A binder for this site on a bacterial GlcG-related protein, annotated to adenosylcobalamin biosynthesis, had to cover a chemically mixed surface formed largely by loops. Nonpolar side chains lay among charged groups and exposed backbone, so burying the former risked leaving the latter without partners. All structures and binding effects described here were computed, and none has been tested experimentally.

Target sequence: MTRRTFITILVLTASYSPVSAQTLQNFVFLNAELSVQMALKAVHDCQEKGYNVSAAVMNREGRLTAFARNPMASPMTSEIAQGKAYASSMTMVASGNLDLIESPALGYPEGIVPTQGGLPFSAGGRFLGGIGVSGAPSEIDEECAQAAIDAVADDLEFAE

Starting 94-residue minibinder: MREEIRKWFEAFLRKVYKGDEEKVKIYMEALDKILDKLEKGEISLEEVRDMPDEEFQEYLEKDEDGELLVSPMTAHGVRNLMGLLVYHAYKKAQ

Backbone model:
Amino acid sequence: MTRRTFITILVLTASYSPVSAQTLQNFVFLNAELSVQMALKAVHDCQEKGYNVSAAVMNREGRLTAFARNPMASPMTSEIAQGKAYASSMTMVASGNLDLIESPALGYPEGIVPTQGGLPFSAGGRFLGGIGVSGAPSEIDEECAQAAIDAVADDLEFAE
Amino acid sequence: MREEIRKWFEAFLRKVYKGDEEKVKIYMEALDKILDKLEKGEISLEEVRDMPDEEFQEYLEKDEDGELLVSPMTAHGVRNLMGLLVYHAYKKAQ
Repeated sequence: MTRRTFITILVLTASYSPVSAQTLQNFVFLNAELSVQMALKAVHDCQEKGYNVSAAVMNREGRLTAFARNPMASPMTSEIAQGKAYASSMTMVASGNLDLIESPALGYPEGIVPTQGGLPFSAGGRFLGGIGVSGAPSEIDEECAQAAIDAVADDLEFAE
Repeated sequence: MREEIRKWFEAFLRKVYKGDEEKVKIYMEALDKILDKLEKGEISLEEVRDMPDEEFQEYLEKDEDGELLVSPMTAHGVRNLMGLLVYHAYKKAQ
């Protein structure tokens, strides 16, 4: 009578995965300085085109980070520029692309101005926010918004 | 009100994704799952409005490697609009 007990030795090996990436995902938030540069560039670009505008810059959360107004721009341009920036910051599309989305029963969520002049902007595939311009014909408003985006494009590329 | 939300959201998606029925379907299915949970009381209206990107992405179809079939950049904007729209619709219905 011999009982043979097989003892299975379980060897626990600690697997060390070297985590070389101390890479926090840096959300590149548009800082106040670049936001102000964008707003001013939009106002100046439209002024060179013969128009007095307001420009608003909002971050990816729809929060205002810069605002500039040509002092000759109509007071109503301030709210409209912000509404266009909000539309683009919250939807990631040009505010002019929202003008065909109508539901008479629902309308638009509060704060959205669904007319041309707002643009989303990104860097390195990361969404950064929206810019809105008001005070010129809508197509020109959008051109000034694009000029503002283009003006900071190099800074956004190297801010990594 | 669910049908009104769905009509609005689908019209928006078709504007963004012209001719890409697959991406429209992905987001419409995510909306339906979220609305199901809202109607069952499993999430609140405020939780839908303020849904984090990572949570919203769990409602989106992924490939066999676990990667999203839609751009995360676009998904962020769709999530923002979804939250605003649903919140707006429920508040307006009161």

The binder initially met the target through helices 1 and 5. Each trial introduced one or more swaps into the template, meaning the best design up to that point, and was judged against it.

In trial 1, Phe12Leu, in binder helix 1, appeared to raise the predicted affinity. The phenylalanine had rested on target Thr91 and Ile101, whereas the leucine only grazed target Val93 and Leu98. Binder Lys15 and Val16 gained contacts with target Val93 and Met92, respectively, suggesting that a smaller nonpolar side chain let the helix settle better. The swap entered the template.

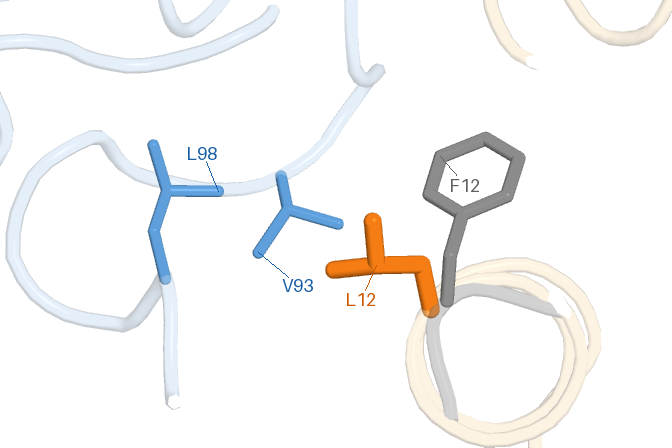
Phe12Leu near target Val93 and Leu98, with the old binder overlaid on the new pose (old side chain gray, new orange, target residues blue). Only one of the repeated predictions is pictured each time, with dashes for its possible hydrogen bonds; a bond that most other predictions lack is treated as absent in the text.

Trial 2, Met73Glu in helix 5, gave a binder modeled as likely tighter than the template. Both residues touched target Arg126 and made a backbone hydrogen bond with target Arg60, but the glutamate added a salt bridge to Arg60 and packing against target Phe27. A carboxylate plausibly suited these arginines better than a neutral thioether, and the swap was kept.

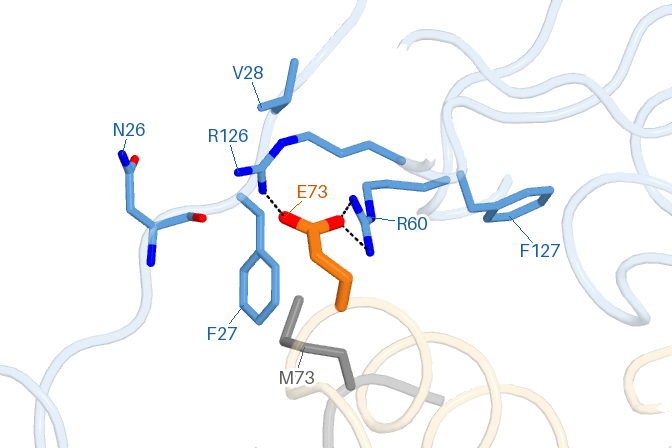
Met73Glu with target Phe27, Arg60, Arg126 and Phe127.

On the prediction for trial 3, Gly77Thr would make binding stronger. The glycine, in helix 5, had hardly reached target Met92, while the threonine packed against both Met92 and target Phe127. A small branched side chain probably filled space left empty by glycine. This variant became the template.

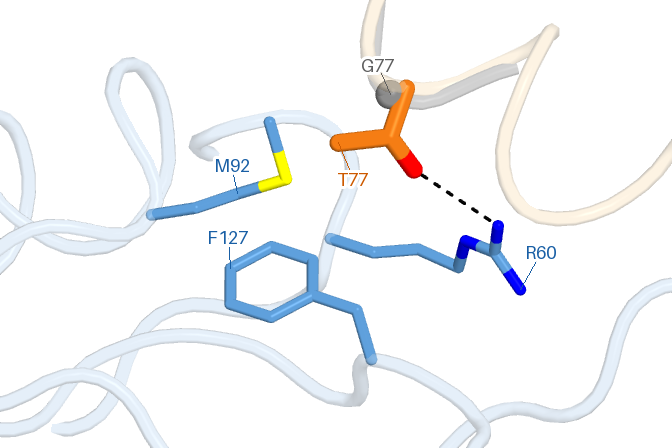
Gly77Thr with target Arg60, Met92 and Phe127.

Trial 4 combined Glu4Asp, Trp8Phe and His76Leu, and was predicted to bind more weakly than the template. In helix 1, the shorter Asp4 no longer reached target Ala105 or Leu106, and Phe8 lacked the tryptophan's hydrogen bonds to target Asp99 and Ser103. In helix 5, Leu76 still touched target Phe27 but could not replace the histidine's hydrogen bond to target Glu61. The losses could not be weighed separately, and the set was discarded.

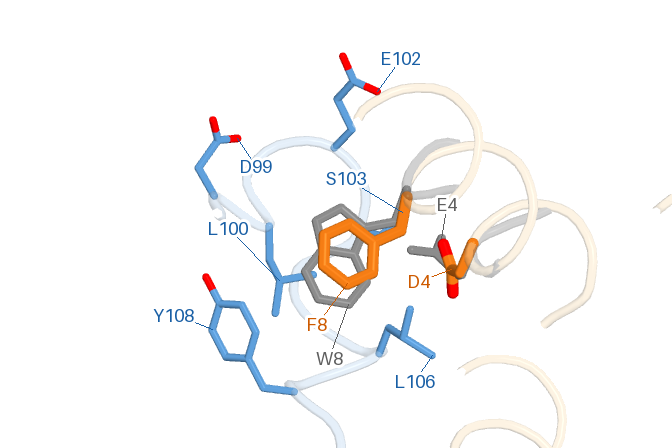
Trp8Phe and Glu4Asp near target Asp99, Leu100, Ser103 and Leu106, with the old binder overlaid on the new pose.

Trial 5 examined Lys7Pro, and the predicted effect was reduced binding. The lysine had only brushed target Glu102 and Ser103, and the proline made no lasting contact. Binder Met1 and Glu4 also lost packing, perhaps because proline, lacking an amide hydrogen, disturbed the start of helix 1. Lys7 stayed.

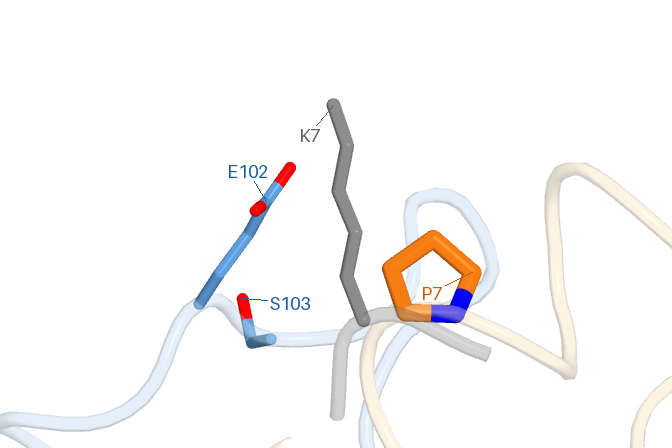
Lys7Pro with target Glu102 and Ser103.

The Asp53Tyr variant of trial 6 seemed to have a lower computed affinity than the template. In helix 4, the tyrosine packed on target Phe27, which the aspartate had scarcely touched, but the distant binder residues Glu4 and Trp8 lost contacts. The local contacts did not explain the decline, and the swap was dropped.

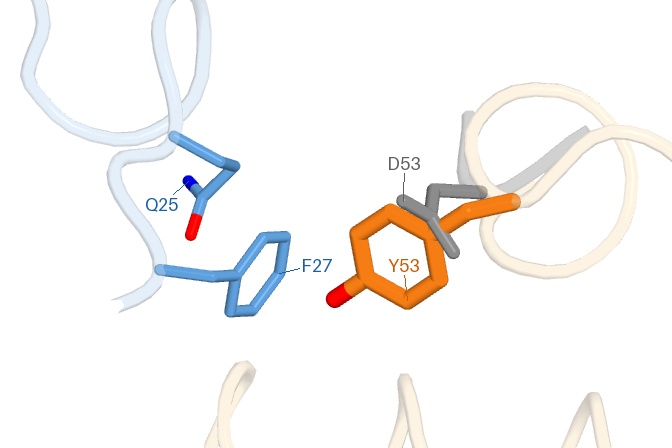
Asp53Tyr with target Gln25 and Phe27.

For Leu84Met, in trial 7, the model indicated a likely looser binder. The methionine preserved the leucine's contacts from helix 5 to target Met90 and Pro109 and also reached target Tyr86 and Ile112, while binder Glu4 lost its hydrogen bond to target Ser103. The longer, more flexible chain may have fitted less well despite its reach, and it was not adopted.

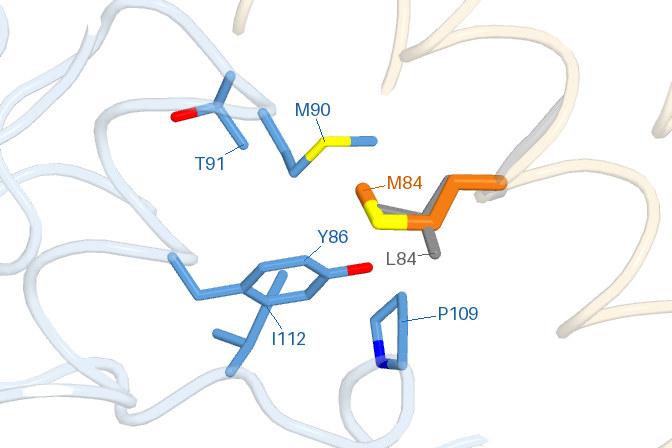
Leu84Met with target Tyr86, Met90, Pro109 and Ile112.

In trial 8, Leu84Asn was predicted to make binding far weaker. The variant could not be placed reliably on the target, so its contacts were unknown. Asparagine resembles leucine in size, which suggested that a polar amide was unsuited to the nonpolar patch at target Met90 and Pro109. Leu84 was retained.

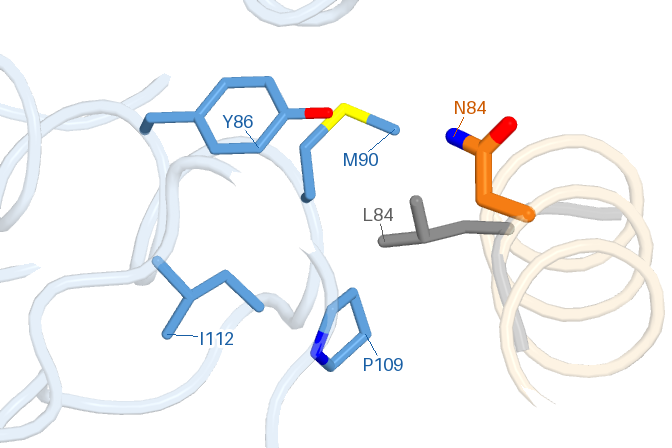
Leu84Asn near target Tyr86, Met90, Pro109 and Ile112, with the variant overlaid on the earlier design's pose.

Trial 9 combined Trp8Phe, Val78Met and Leu81Phe, and predicted binding was stronger than the template's. Phe8 gave up the tryptophan's hydrogen bonds but lay against target Ile101, Leu106, Tyr108 and Pro109. In helix 5, Met78 remained as marginal near target Met92 as the valine had been, and Phe81 extended the leucine's contact with target Thr91 to Met90 and Pro109. Better nonpolar packing was a plausible cause, although no single swap could be credited. All three were carried forward, including Trp8Phe, which had fared differently with its partners in trial 4.

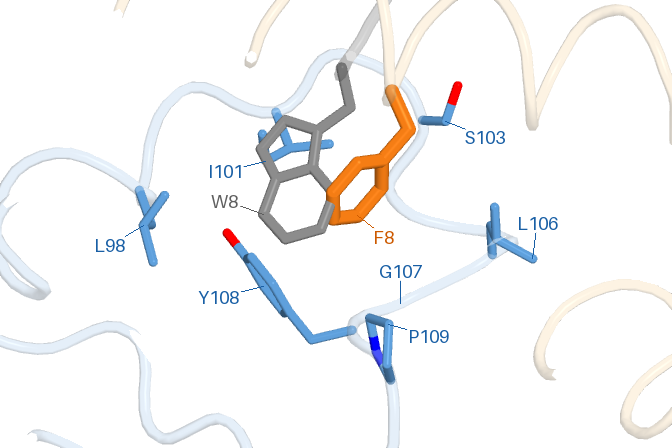
Trp8Phe with target Ile101, Leu106, Tyr108 and Pro109.

Lys7Gly, examined in trial 10, had essentially no predicted effect on binding. The glycine lost the lysine's faint contact with target Glu102 and Ser103. That contact therefore seemed dispensable, supporting a backbone explanation for the earlier proline result. The template was unchanged.

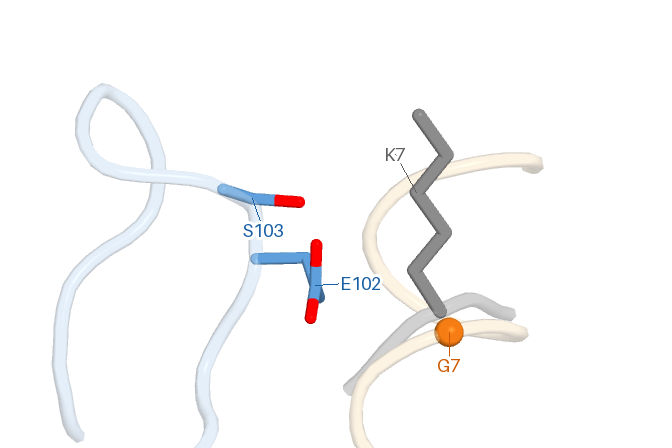
Lys7Gly with target Glu102 and Ser103.

In trial 11, Leu12Glu appeared to lower the modeled affinity sharply. The leucine, by then packed against target Thr91 and Val93, gave way to a glutamate that touched target Leu98 instead and formed no salt bridge. Stripping water from an unpaired carboxylate in these largely nonpolar surroundings was probably costly. The swap was rejected.

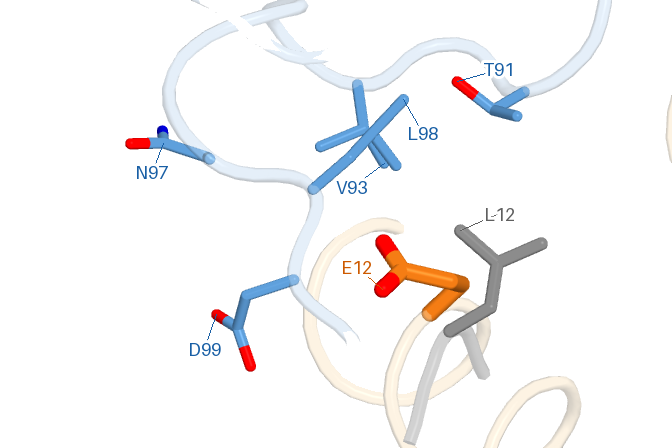
Leu12Glu with target Thr91, Val93 and Leu98.

Trial 12, Thr77Phe, produced a binder expected to be much looser than the template. The ring packed on target Met92 and Phe127 but lacked the hydrogen bond that the threonine now made to target Arg60. Neighboring binder residues Glu73, Thr74 and His76 each lost an interaction, which suggested crowding. The position seemed to have room for more than glycine but less than phenylalanine, and Thr77 stayed.

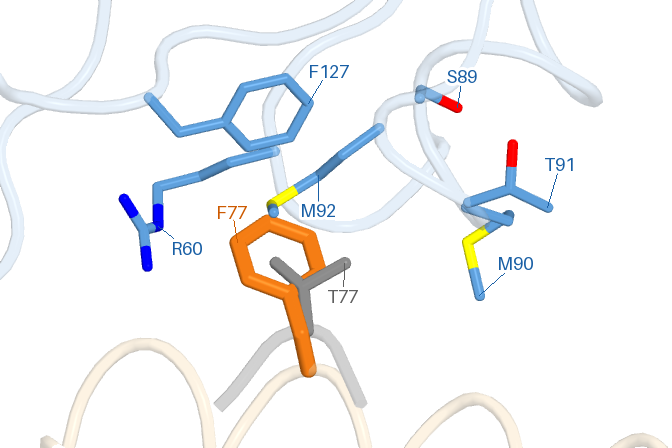
Thr77Phe with target Arg60, Met92 and Phe127.

According to the prediction in trial 13, Ile5Trp would greatly weaken binding. Both side chains, in helix 1, made only glancing contact with target Leu106, yet the binder shifted on the target. Binder Phe8 lost Leu106, and binder Glu73 lost its salt bridge to target Arg126. The bulky indole may have displaced the helix, and the swap was set aside.

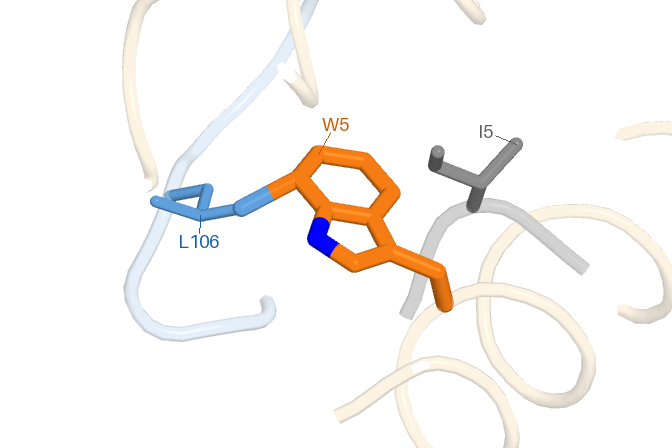
Ile5Trp near target Leu106, with the old binder overlaid on the new pose.

Trial 14 combined Phe8Met, Leu12Glu and Glu73Lys, and modeled binding was far weaker than the template's. No dependable pose emerged. The swaps removed the ring lying on target Leu106 and Tyr108, repeated the charge at binder position 12, and put a cation where glutamate had paired with target Arg60 and Arg126. Leu12Glu alone had been very unfavorable, so the other two could not be assessed. None was kept.

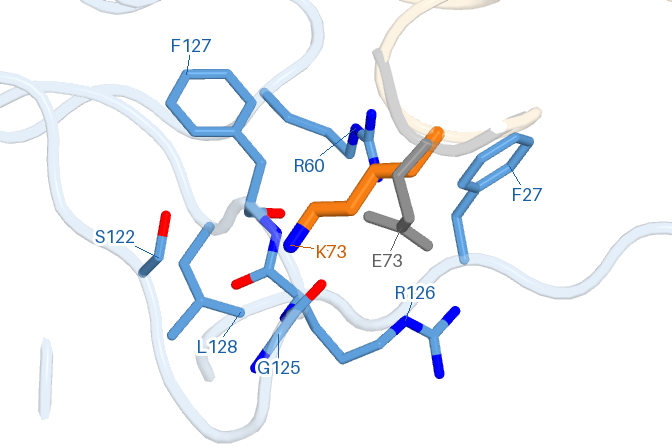
Glu73Lys near target Phe27, Arg60 and Arg126, with the variant overlaid on the earlier design's pose.

Trial 15 tested Ile5Leu, which left predicted binding about the same. Like the isoleucine, the leucine just skimmed target Leu106, while binder Glu4 gained contacts and binder Phe8 and Phe81 lost some. Tolerance of an isomer was consistent with size having been the difficulty with tryptophan. Ile5 remained.

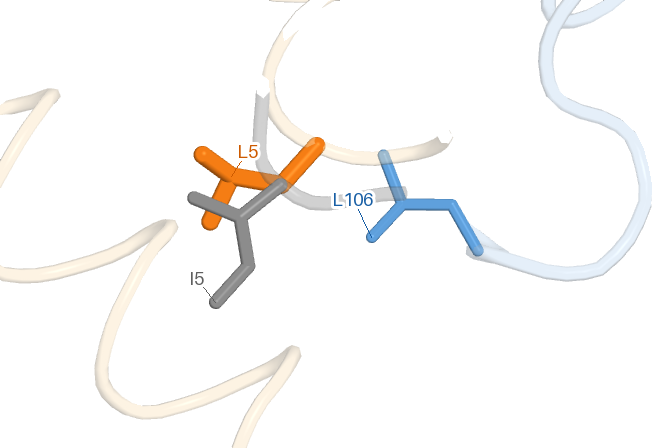
Ile5Leu with target Leu106.

The Asn80Arg variant of trial 16 appeared to match the template in computed affinity. In helix 5, the asparagine's hydrogen bond to target Glu61 became a salt bridge, and the arginine also bonded to the backbone of target Arg60 and Ser89 and touched target Met90. The cost of desolvating and ordering a long charged chain may have offset these gains. The swap was not taken up.

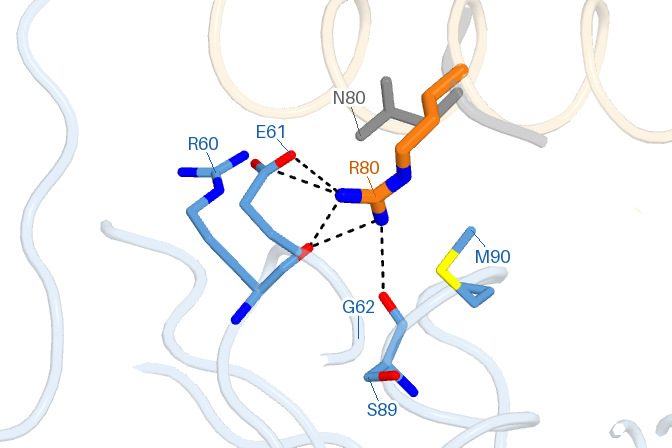
Asn80Arg with target Arg60, Glu61, Ser89 and Met90.

With Asp53Ala, in trial 17, the modeled binder was likely on par with the template. The aspartate's slight contact with target Phe27 disappeared without evident penalty. Together with the tyrosine result, this suggested that the position contributed little to the interface. Asp53 was left in place.

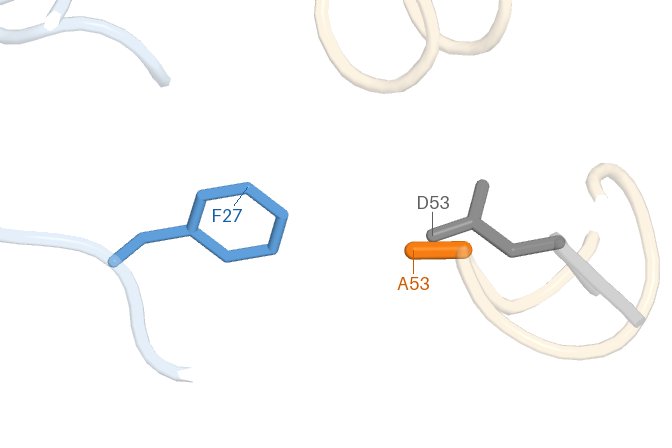
Asp53Ala with target Phe27.

In trial 18, Lys7Arg, Phe81Trp and Lys92Gly together were predicted to make binding weaker. Arg7 made no persistent contact, and Trp81 kept target Thr91 and Pro109 but lost target Met90. Gly92, in helix 5, forfeited the lysine's hydrogen bonds to the backbone of target Ala105 and Leu106. Either loss might have mattered, and the set was discarded.

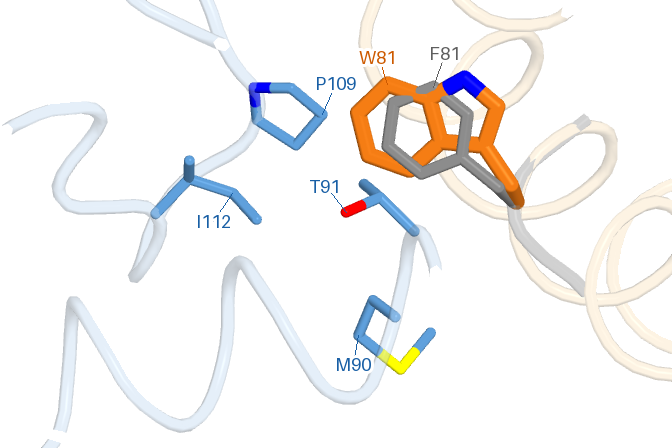
Phe81Trp with target Met90, Thr91, Pro109 and Ile112.

The best design overall came from trial 9 and carried Trp8Phe, Phe12Leu, Met73Glu, Gly77Thr, Val78Met and Leu81Phe. It was predicted to bind far better than the starting design, with a confidently modeled interface.

Final binder sequence: MREEIRKFFEALLRKVYKGDEEKVKIYMEALDKILDKLEKGEISLEEVRDMPDEEFQEYLEKDEDGELLVSPETAHTMRNFMGLLVYHAYKKAQ

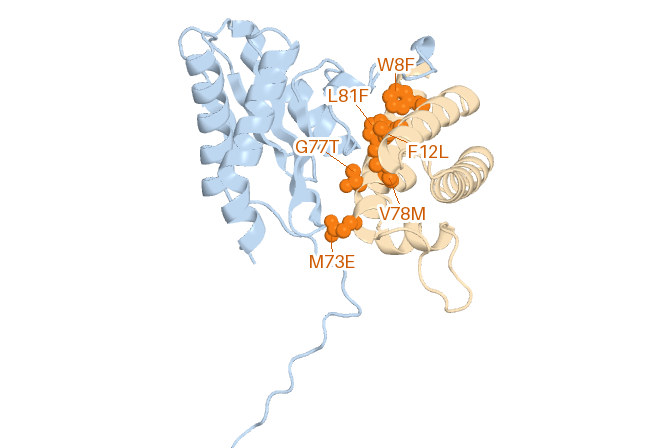
The final complex, with the target pale blue, the binder pale orange and side chains that differ from the start shown as orange spheres.

The predictions favored a nonpolar center bordered by well-matched polar groups. Binder Leu12 suited target Thr91 and Val93, and binder Leu84 suited the patch around target Pro109. Binder Phe8 covered target Ile101, Leu106 and Tyr108, and binder Phe81 covered target Met90 and Thr91, although neither ring was tested alone. At the charged edge, the models favored an acid at binder position 73, facing target Arg60 and Arg126, and a small side chain such as threonine at 77, beside target Met92 and Arg60. Binder His76 and Asn80 hydrogen-bonded to target Glu61, and binder His88 and Lys92 to the backbone around target Leu106, though their individual value was not established.

The predictions disfavored a negative charge at binder position 12, a polar or longer side chain at 84, large rings at 5, 53 and 77, and proline at 7. They rewarded fit of size and polarity more consistently than added contacts.